The target is an acyl-CoA thioester hydrolase from Hyphomicrobiales.

Target sequence: MNDPLGGRMDGVRHIMTLRIYYEDTDFSGAVYHASYLRFLERARTEILRAIGFDHRHLYETKREGFVVRRMTIDYLKPARMDDVVAVVTSAESVKAASLVLRQTVVRDGETLVTALAQCAYLRHGRPARMPERMRREMMRTE

Starting minibinder: DDFTLEDYGLGDSEDDQDLREVVEDFLEYLKIARENGYENPFAYGEAVLAALLSGNRPTHRIWRPF

Folding the sequences together gives this model.
């Protein structure tokens, strides 16, 4: 079964499947710790898209968007070349101007990496409340 | 200079408290940005948003989110 390009919603969770390639790994043969940041970012972009919003439209029409203030990441088990993994994302906390996303990287039901992304909403370069519809839709992923 | 917490007119609701915390964090960040030469207090926030959208490689004055 092939998932859509940007993954899919499964209840409150967004699931995005990807394969590990040589470019993701370091000399040890395992995924380099910084590579996970790119996987996590793509998944955050896609959960936002899945709930009806995208970075380009928000910025170009309203000068709005999320920024990441802090990432907390635990590397529990390695992933390797040719592994198929999923980035699982859901909202830990959705408030008026802040968002905490919980993200995990899993392989065959086994958690490899866990992360919390602490985000803030900006409008015209300053903190702002997210639109009510965005907040409501994001809360459905809690 | 003209960006302060009072500009937001916040009260005591949970929503106001959340926005207050975000603004306070941002003001601390702006203080650091000014110490490092940013002339427009909002230029950093716009640069971060633009970098998220541009897809441009970091070969110029484009910032990337942390």

Every structure and binding effect here is a computed best guess, not a measurement.

## Mutant 1

In this model, D15V/L52V appears to leave the binder far worse at binding than the starting design, our first template. Binder Asp15 had touched target Ala96 and formed a salt bridge with Arg135, while binder Leu52 only grazed the target. The mutant cannot be placed reliably, perhaps because valine cannot replace that charge pair.

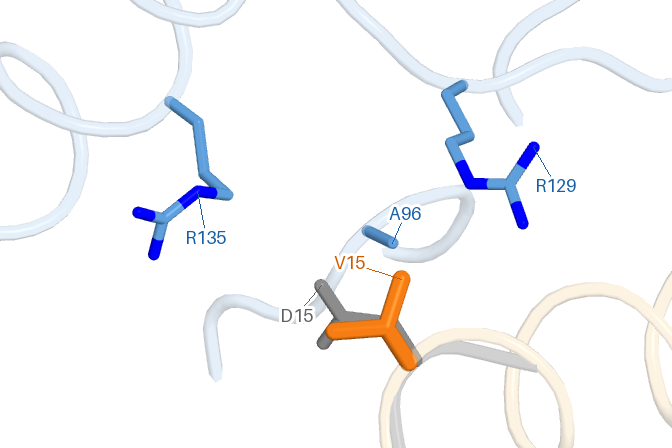
D15V near target Ala96, Arg129 and Arg135, with the old side chain gray, the new one orange and the target blue. Only one of the repeated predictions is pictured each time, with dashes for its possible hydrogen bonds; the text goes by what most predictions agree on, which may be fewer bonds.

## Mutant 2

Between the template and D18E/F42V, neither is predicted to bind better. Glu18 keeps aspartate's hydrogen bonds to the backbone of target Ala96, Ala97 and Ser98, suggesting that either acid fits. Val42 gives up phenylalanine's contact with target Arg126. The template stays.

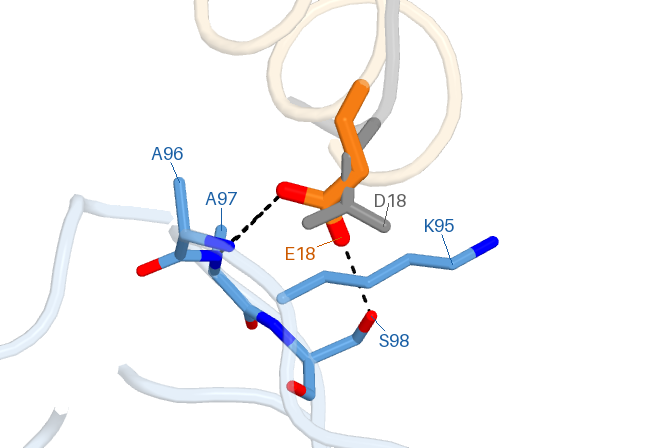
D18E beside target Lys95 through Ser98.

## Mutant 3

V22M/F26M likely makes a tighter binder in the model, and becomes the template. In the first helix, Met22 keeps valine's contacts with target Ala97 and Pro127 and adds Arg69, Ser98 and Ala120. Met26 trades target Arg126 for Leu122. The binder shifts, and its Pro58 forms a backbone hydrogen bond with target Ile73. Flexible methionines may fit this surface better, though neither earns the credit alone.

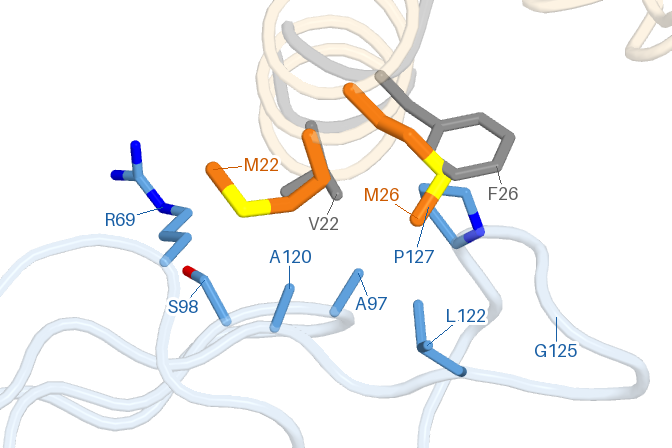
V22M/F26M with target Arg69, Ala97, Ala120, Leu122 and Pro127.

## Mutant 4

I32E/H60F versus the template: predicted to be equivalent, so it is set aside. Position 32 makes no lasting contact, and Phe60, in the binder's strand, meets target Met71 as histidine did. Binder Asp25 gains a salt bridge to target Arg70, but packing against target Leu99 and Leu122 is lost.

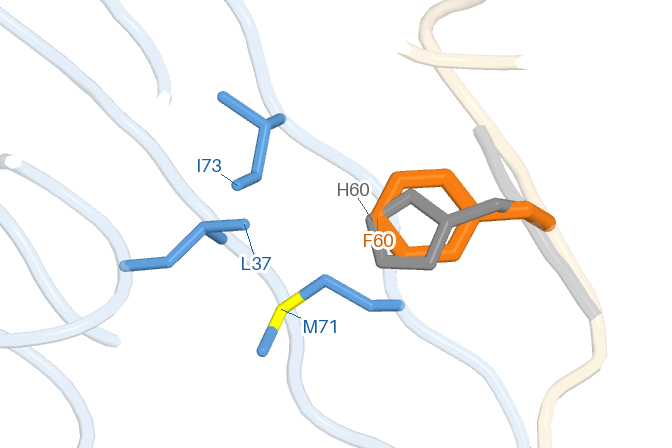
H60F near target Leu37, Met71 and Ile73.

## Mutant 5

Against the template, D16S/F66S is predicted to be much the weaker binder. Asp16 had paired with target Arg129, and the binder's terminal Phe66 had nestled among target Arg44, His55, Phe66, Leu99, Leu101 and Cys119. No dependable pose emerges, plausibly because serine supplies neither the charge nor the nonpolar bulk.

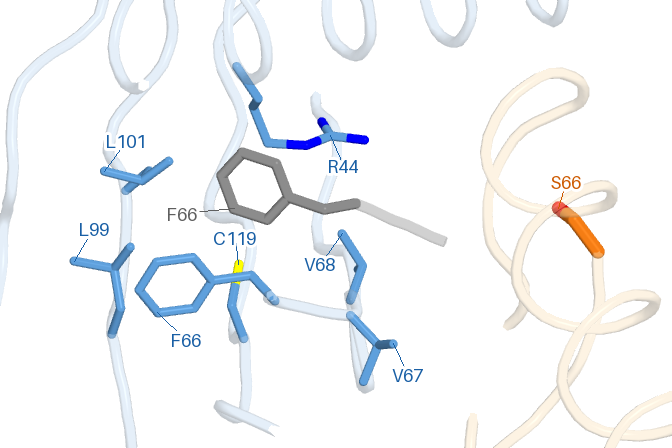
F66S laid onto the earlier pose, near target Arg44, Phe66, Leu101 and Cys119.

## Mutant 6

The modelled interaction of D18E/R64Y loses strength against the template. Glu18 again preserves its hydrogen bonds. In the binder's tail, Tyr64 keeps the backbone bond to target Val68 but loses arginine's salt bridge to Glu41. Since D18E was tolerated earlier, R64Y is the likelier cause.

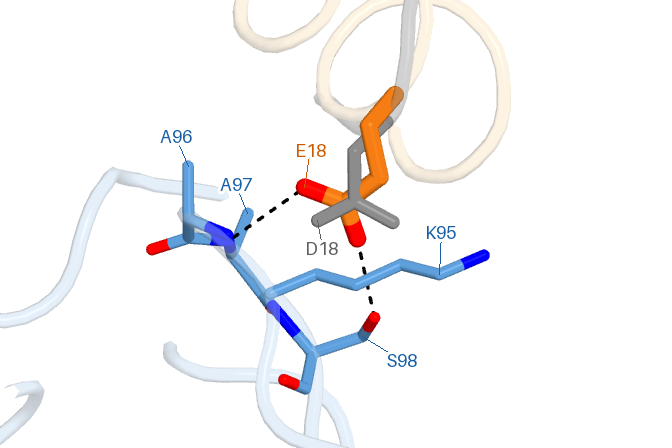
D18E with target Lys95, Ala96, Ala97 and Ser98.

## Mutant 7

In this model, F3Y/L19N/M22Q/F66I appears to leave binding far worse, with no reliable placement. Binder Phe3, Leu19 and Met22 all rested against target Pro127, and each becomes more polar. The binder also loses the terminal ring that met target Leu101 and Cys119. Poorer hydrophobic packing is a reasonable inference, but the blame cannot be divided.

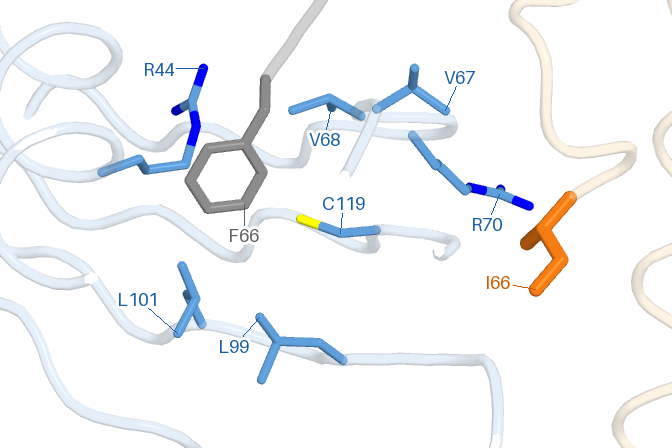
F66I laid onto the earlier pose, near target Arg44, Leu99, Leu101 and Cys119.

## Mutant 8

Of the template and T4S/V23L/M26F/P58Y, the better predicted binder is the template. Ser4 makes no stable contact, Leu23 and Phe26 still touch target Pro127, and Tyr58 adds packing on target Tyr75. Position 26 loses target Leu122, however, and hydrogen bonds to target Pro127 and Tyr32 disappear, which may outweigh the gains.

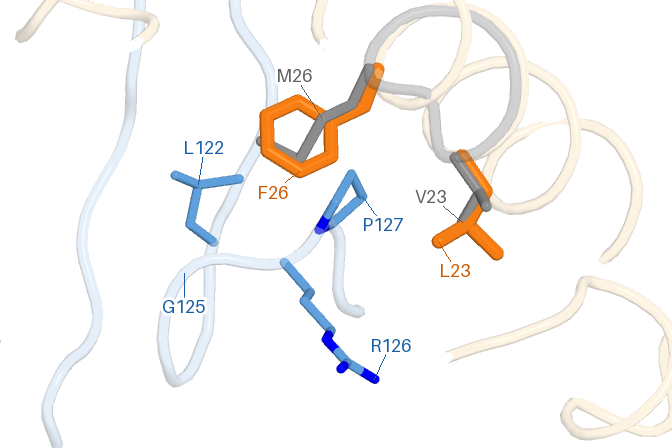
M26F/V23L near target Leu122, Gly125, Arg126 and Pro127.

## Mutant 9

E6D/A43D/L52A/H60F is expected to make a tighter binder, and all four mutations carry forward. Phe60 now reaches target Leu37 and Ile73 as well as Met71, a nonpolar patch suited to its ring. The other three have no steady contacts, while binder Trp63 gains a backbone bond to target Val68. H60F brought no gain in mutant 4, so its companions may matter.

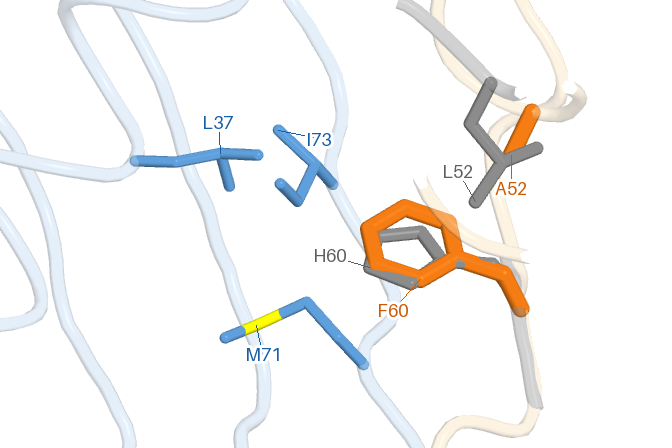
H60F/L52A with target Leu37, Met71 and Ile73.

## Mutant 10

M26K/W63T versus the template: far weaker, by prediction. Lys26 still touches target Pro127, but Thr63 loses tryptophan's packing on target Val67, Arg69 and Ala120 and its backbone bond to Val68. The binder shifts. The large ring probably helps seat the tail, although the new charge at 26 may also hurt.

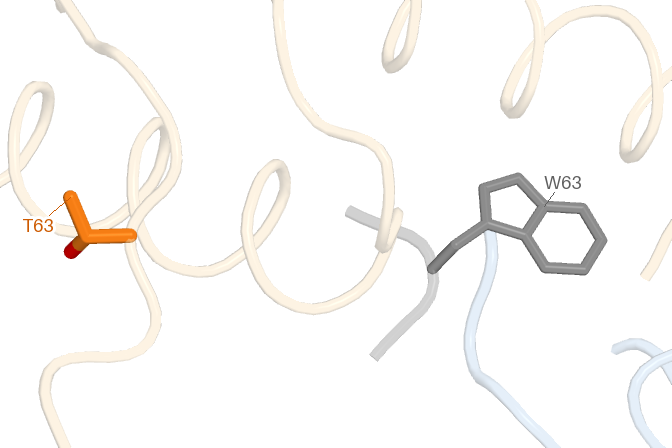
W63T, with the old binder laid onto the new pose.

## Mutant 11

Against the template, I32E/S54E is probably the stronger binder in the model, and takes its place. Neither helix position holds a target contact before or after. Elsewhere, binder Leu53 gains target His33, and binder Asp25 bridges to target Arg70. That bridge also appeared in mutant 4 without benefit, so the contacts leave this gain largely unexplained.

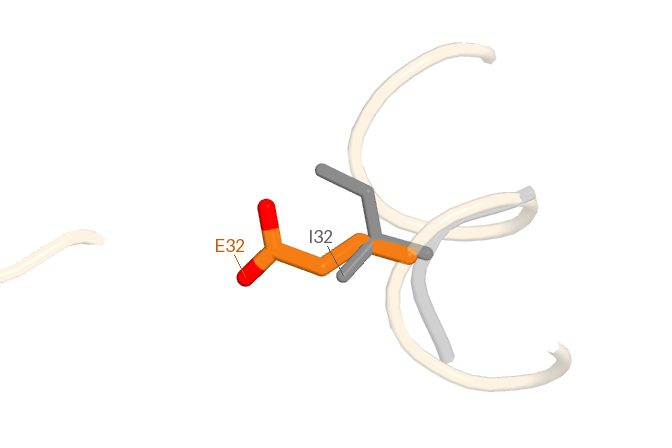
I32E, with no target residue close enough to draw.

## Mutant 12

The computed interaction of D25E/I62H loses strength against the template. Asp25 had paired with target Arg69 and Arg70, while the longer Glu25 holds only Arg69. His62 keeps its backbone bond to target Arg69 and adds contacts with Val68, but binder Arg61 slips off target Arg70. A looser hold on Arg70 may be the cost.

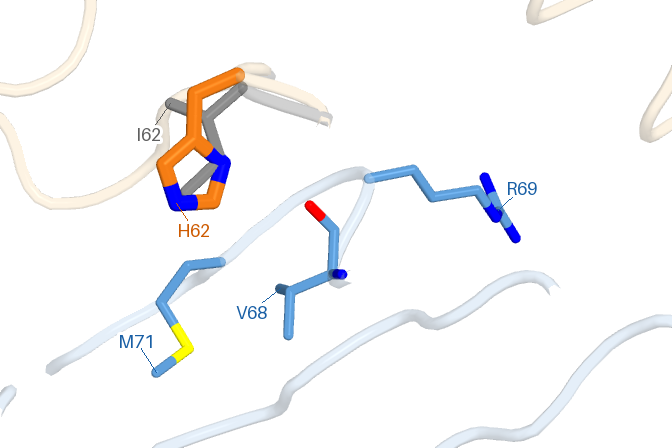
I62H beside target Val68, Arg69 and Met71.

## Mutant 13

In this model, M22V/M26F/E32I/I62N appears to leave binding worse. Val22 falls short of target Arg69 and Ala120, and binder Asp25 loses its bridge to target Arg70. Phe26 and Asn62 keep their predecessors' contacts. The result fits a need for reach at 22 without isolating it.

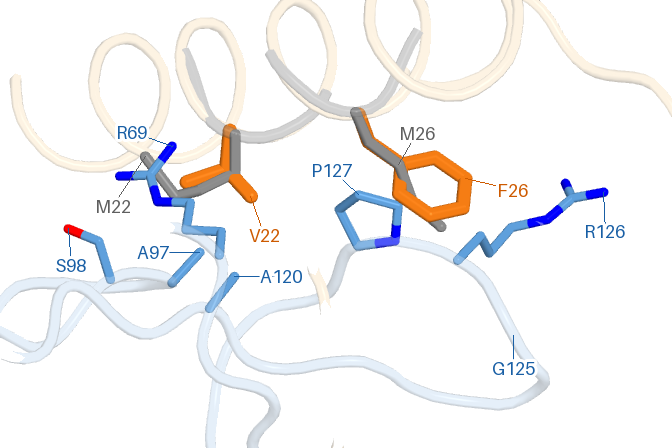
M22V/M26F near target Arg69, Ala97, Ala120 and Pro127.

## Mutant 14

Of the template and W63I/F66D, the template is by far the better predicted binder. Both tail positions let go of the target, and the pose shifts. Isoleucine presumably cannot span target Val67, Arg69 and Ala120 as tryptophan did, and charged aspartate is a poor match for the pocket around target Leu48 and Leu101.

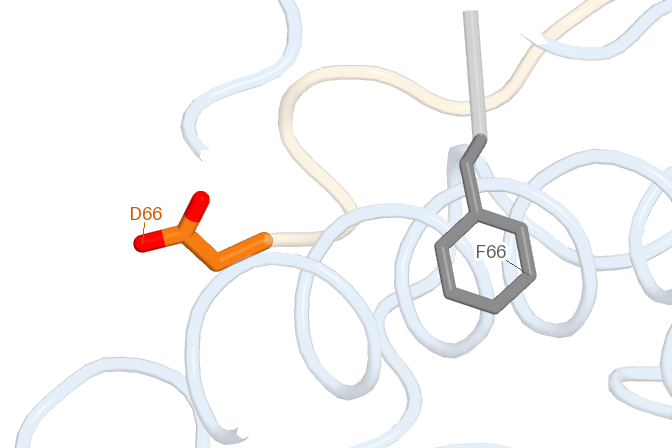
F66D, with the old binder laid onto the new pose.

## Mutant 15

L53D/F60Y likely makes a looser binder in the model. In the second helix, Asp53 loses leucine's packing on target His33, Ala34 and Leu37. Tyr60 keeps its backbone bond but no longer packs against target Met71 and Ile73. Both mutations add polarity where the target seems to prefer hydrocarbon.

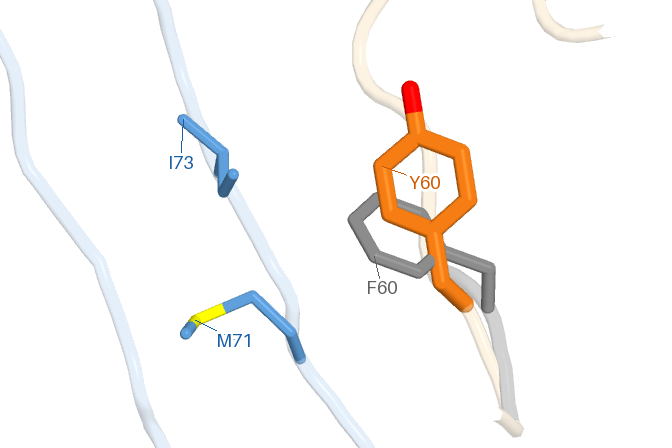
F60Y beside target Met71 and Ile73.

## Mutant 16

L19N/R64Q versus the template: predicted to be far weaker. Leu19 lay against target Ala97, Pro127, Ala128 and Arg129, whereas Asn19 retains only Ala97. Binder Tyr8 and Asp15 also lose their polar links to target Pro127 and Arg135. Gln64 keeps the backbone bond to target Val68, arginine's only steady contact in this template, so suspicion falls on L19N.

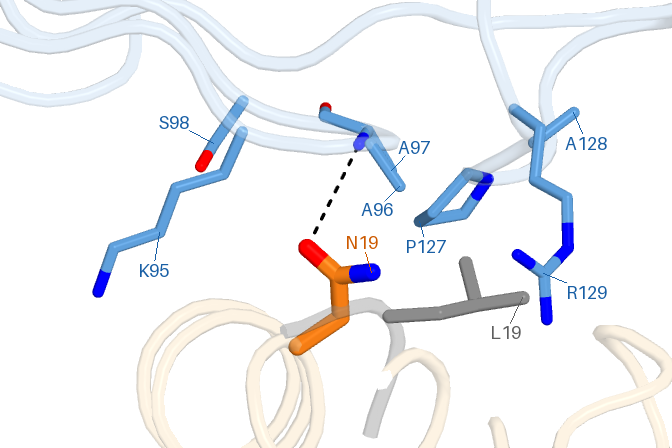
L19N near target Ala97, Pro127, Ala128 and Arg129.

## What this target wants

The best design is mutant 11, which carries E6D/V22M/F26M/I32E/A43D/L52A/S54E/H60F and is predicted to bind far better than the start.

Final sequence: DDFTLDDYGLGDSEDDQDLREMVEDMLEYLKEARENGYENPFDYGEAVLAAALEGNRPTFRIWRPF

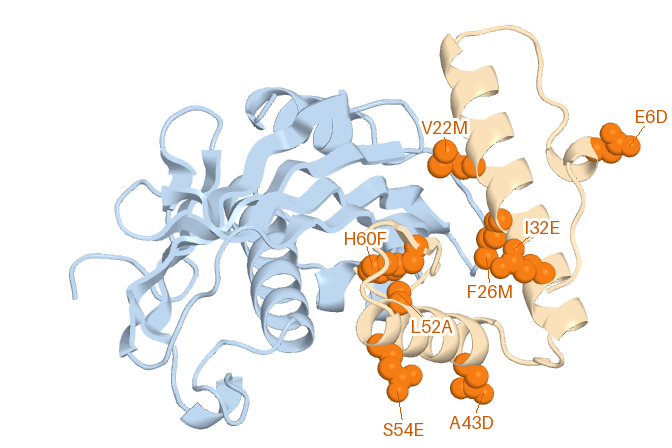
The final complex, with the target pale blue, the binder pale orange and side chains that differ from the start as orange spheres.

The predictions favor a first helix that lays nonpolar side chains against target Pro127, especially Leu19 and a long Met22. Acids surround them: binder Asp15, Asp16 and Asp25 pair with target arginines, while aspartate or glutamate at 18 grips the backbone of target Ala96 through Ser98.

They also favor a strand and tail that hydrogen-bond along target Val68 to Ile73, with large hydrophobic anchors. Binder Phe60 covers target Met71 and Ile73, binder Trp63 lies over target Val67 and Ala120, and binder Phe66 fills the pocket by target Leu48 and Leu101. From the second helix, Leu53 adds packing on target Leu37.

The changes to avoid are those that shrink these anchors or make them polar, and extra contacts alone do not guarantee a predicted gain. Because every mutant combined several mutations, each position's preference remains an inference.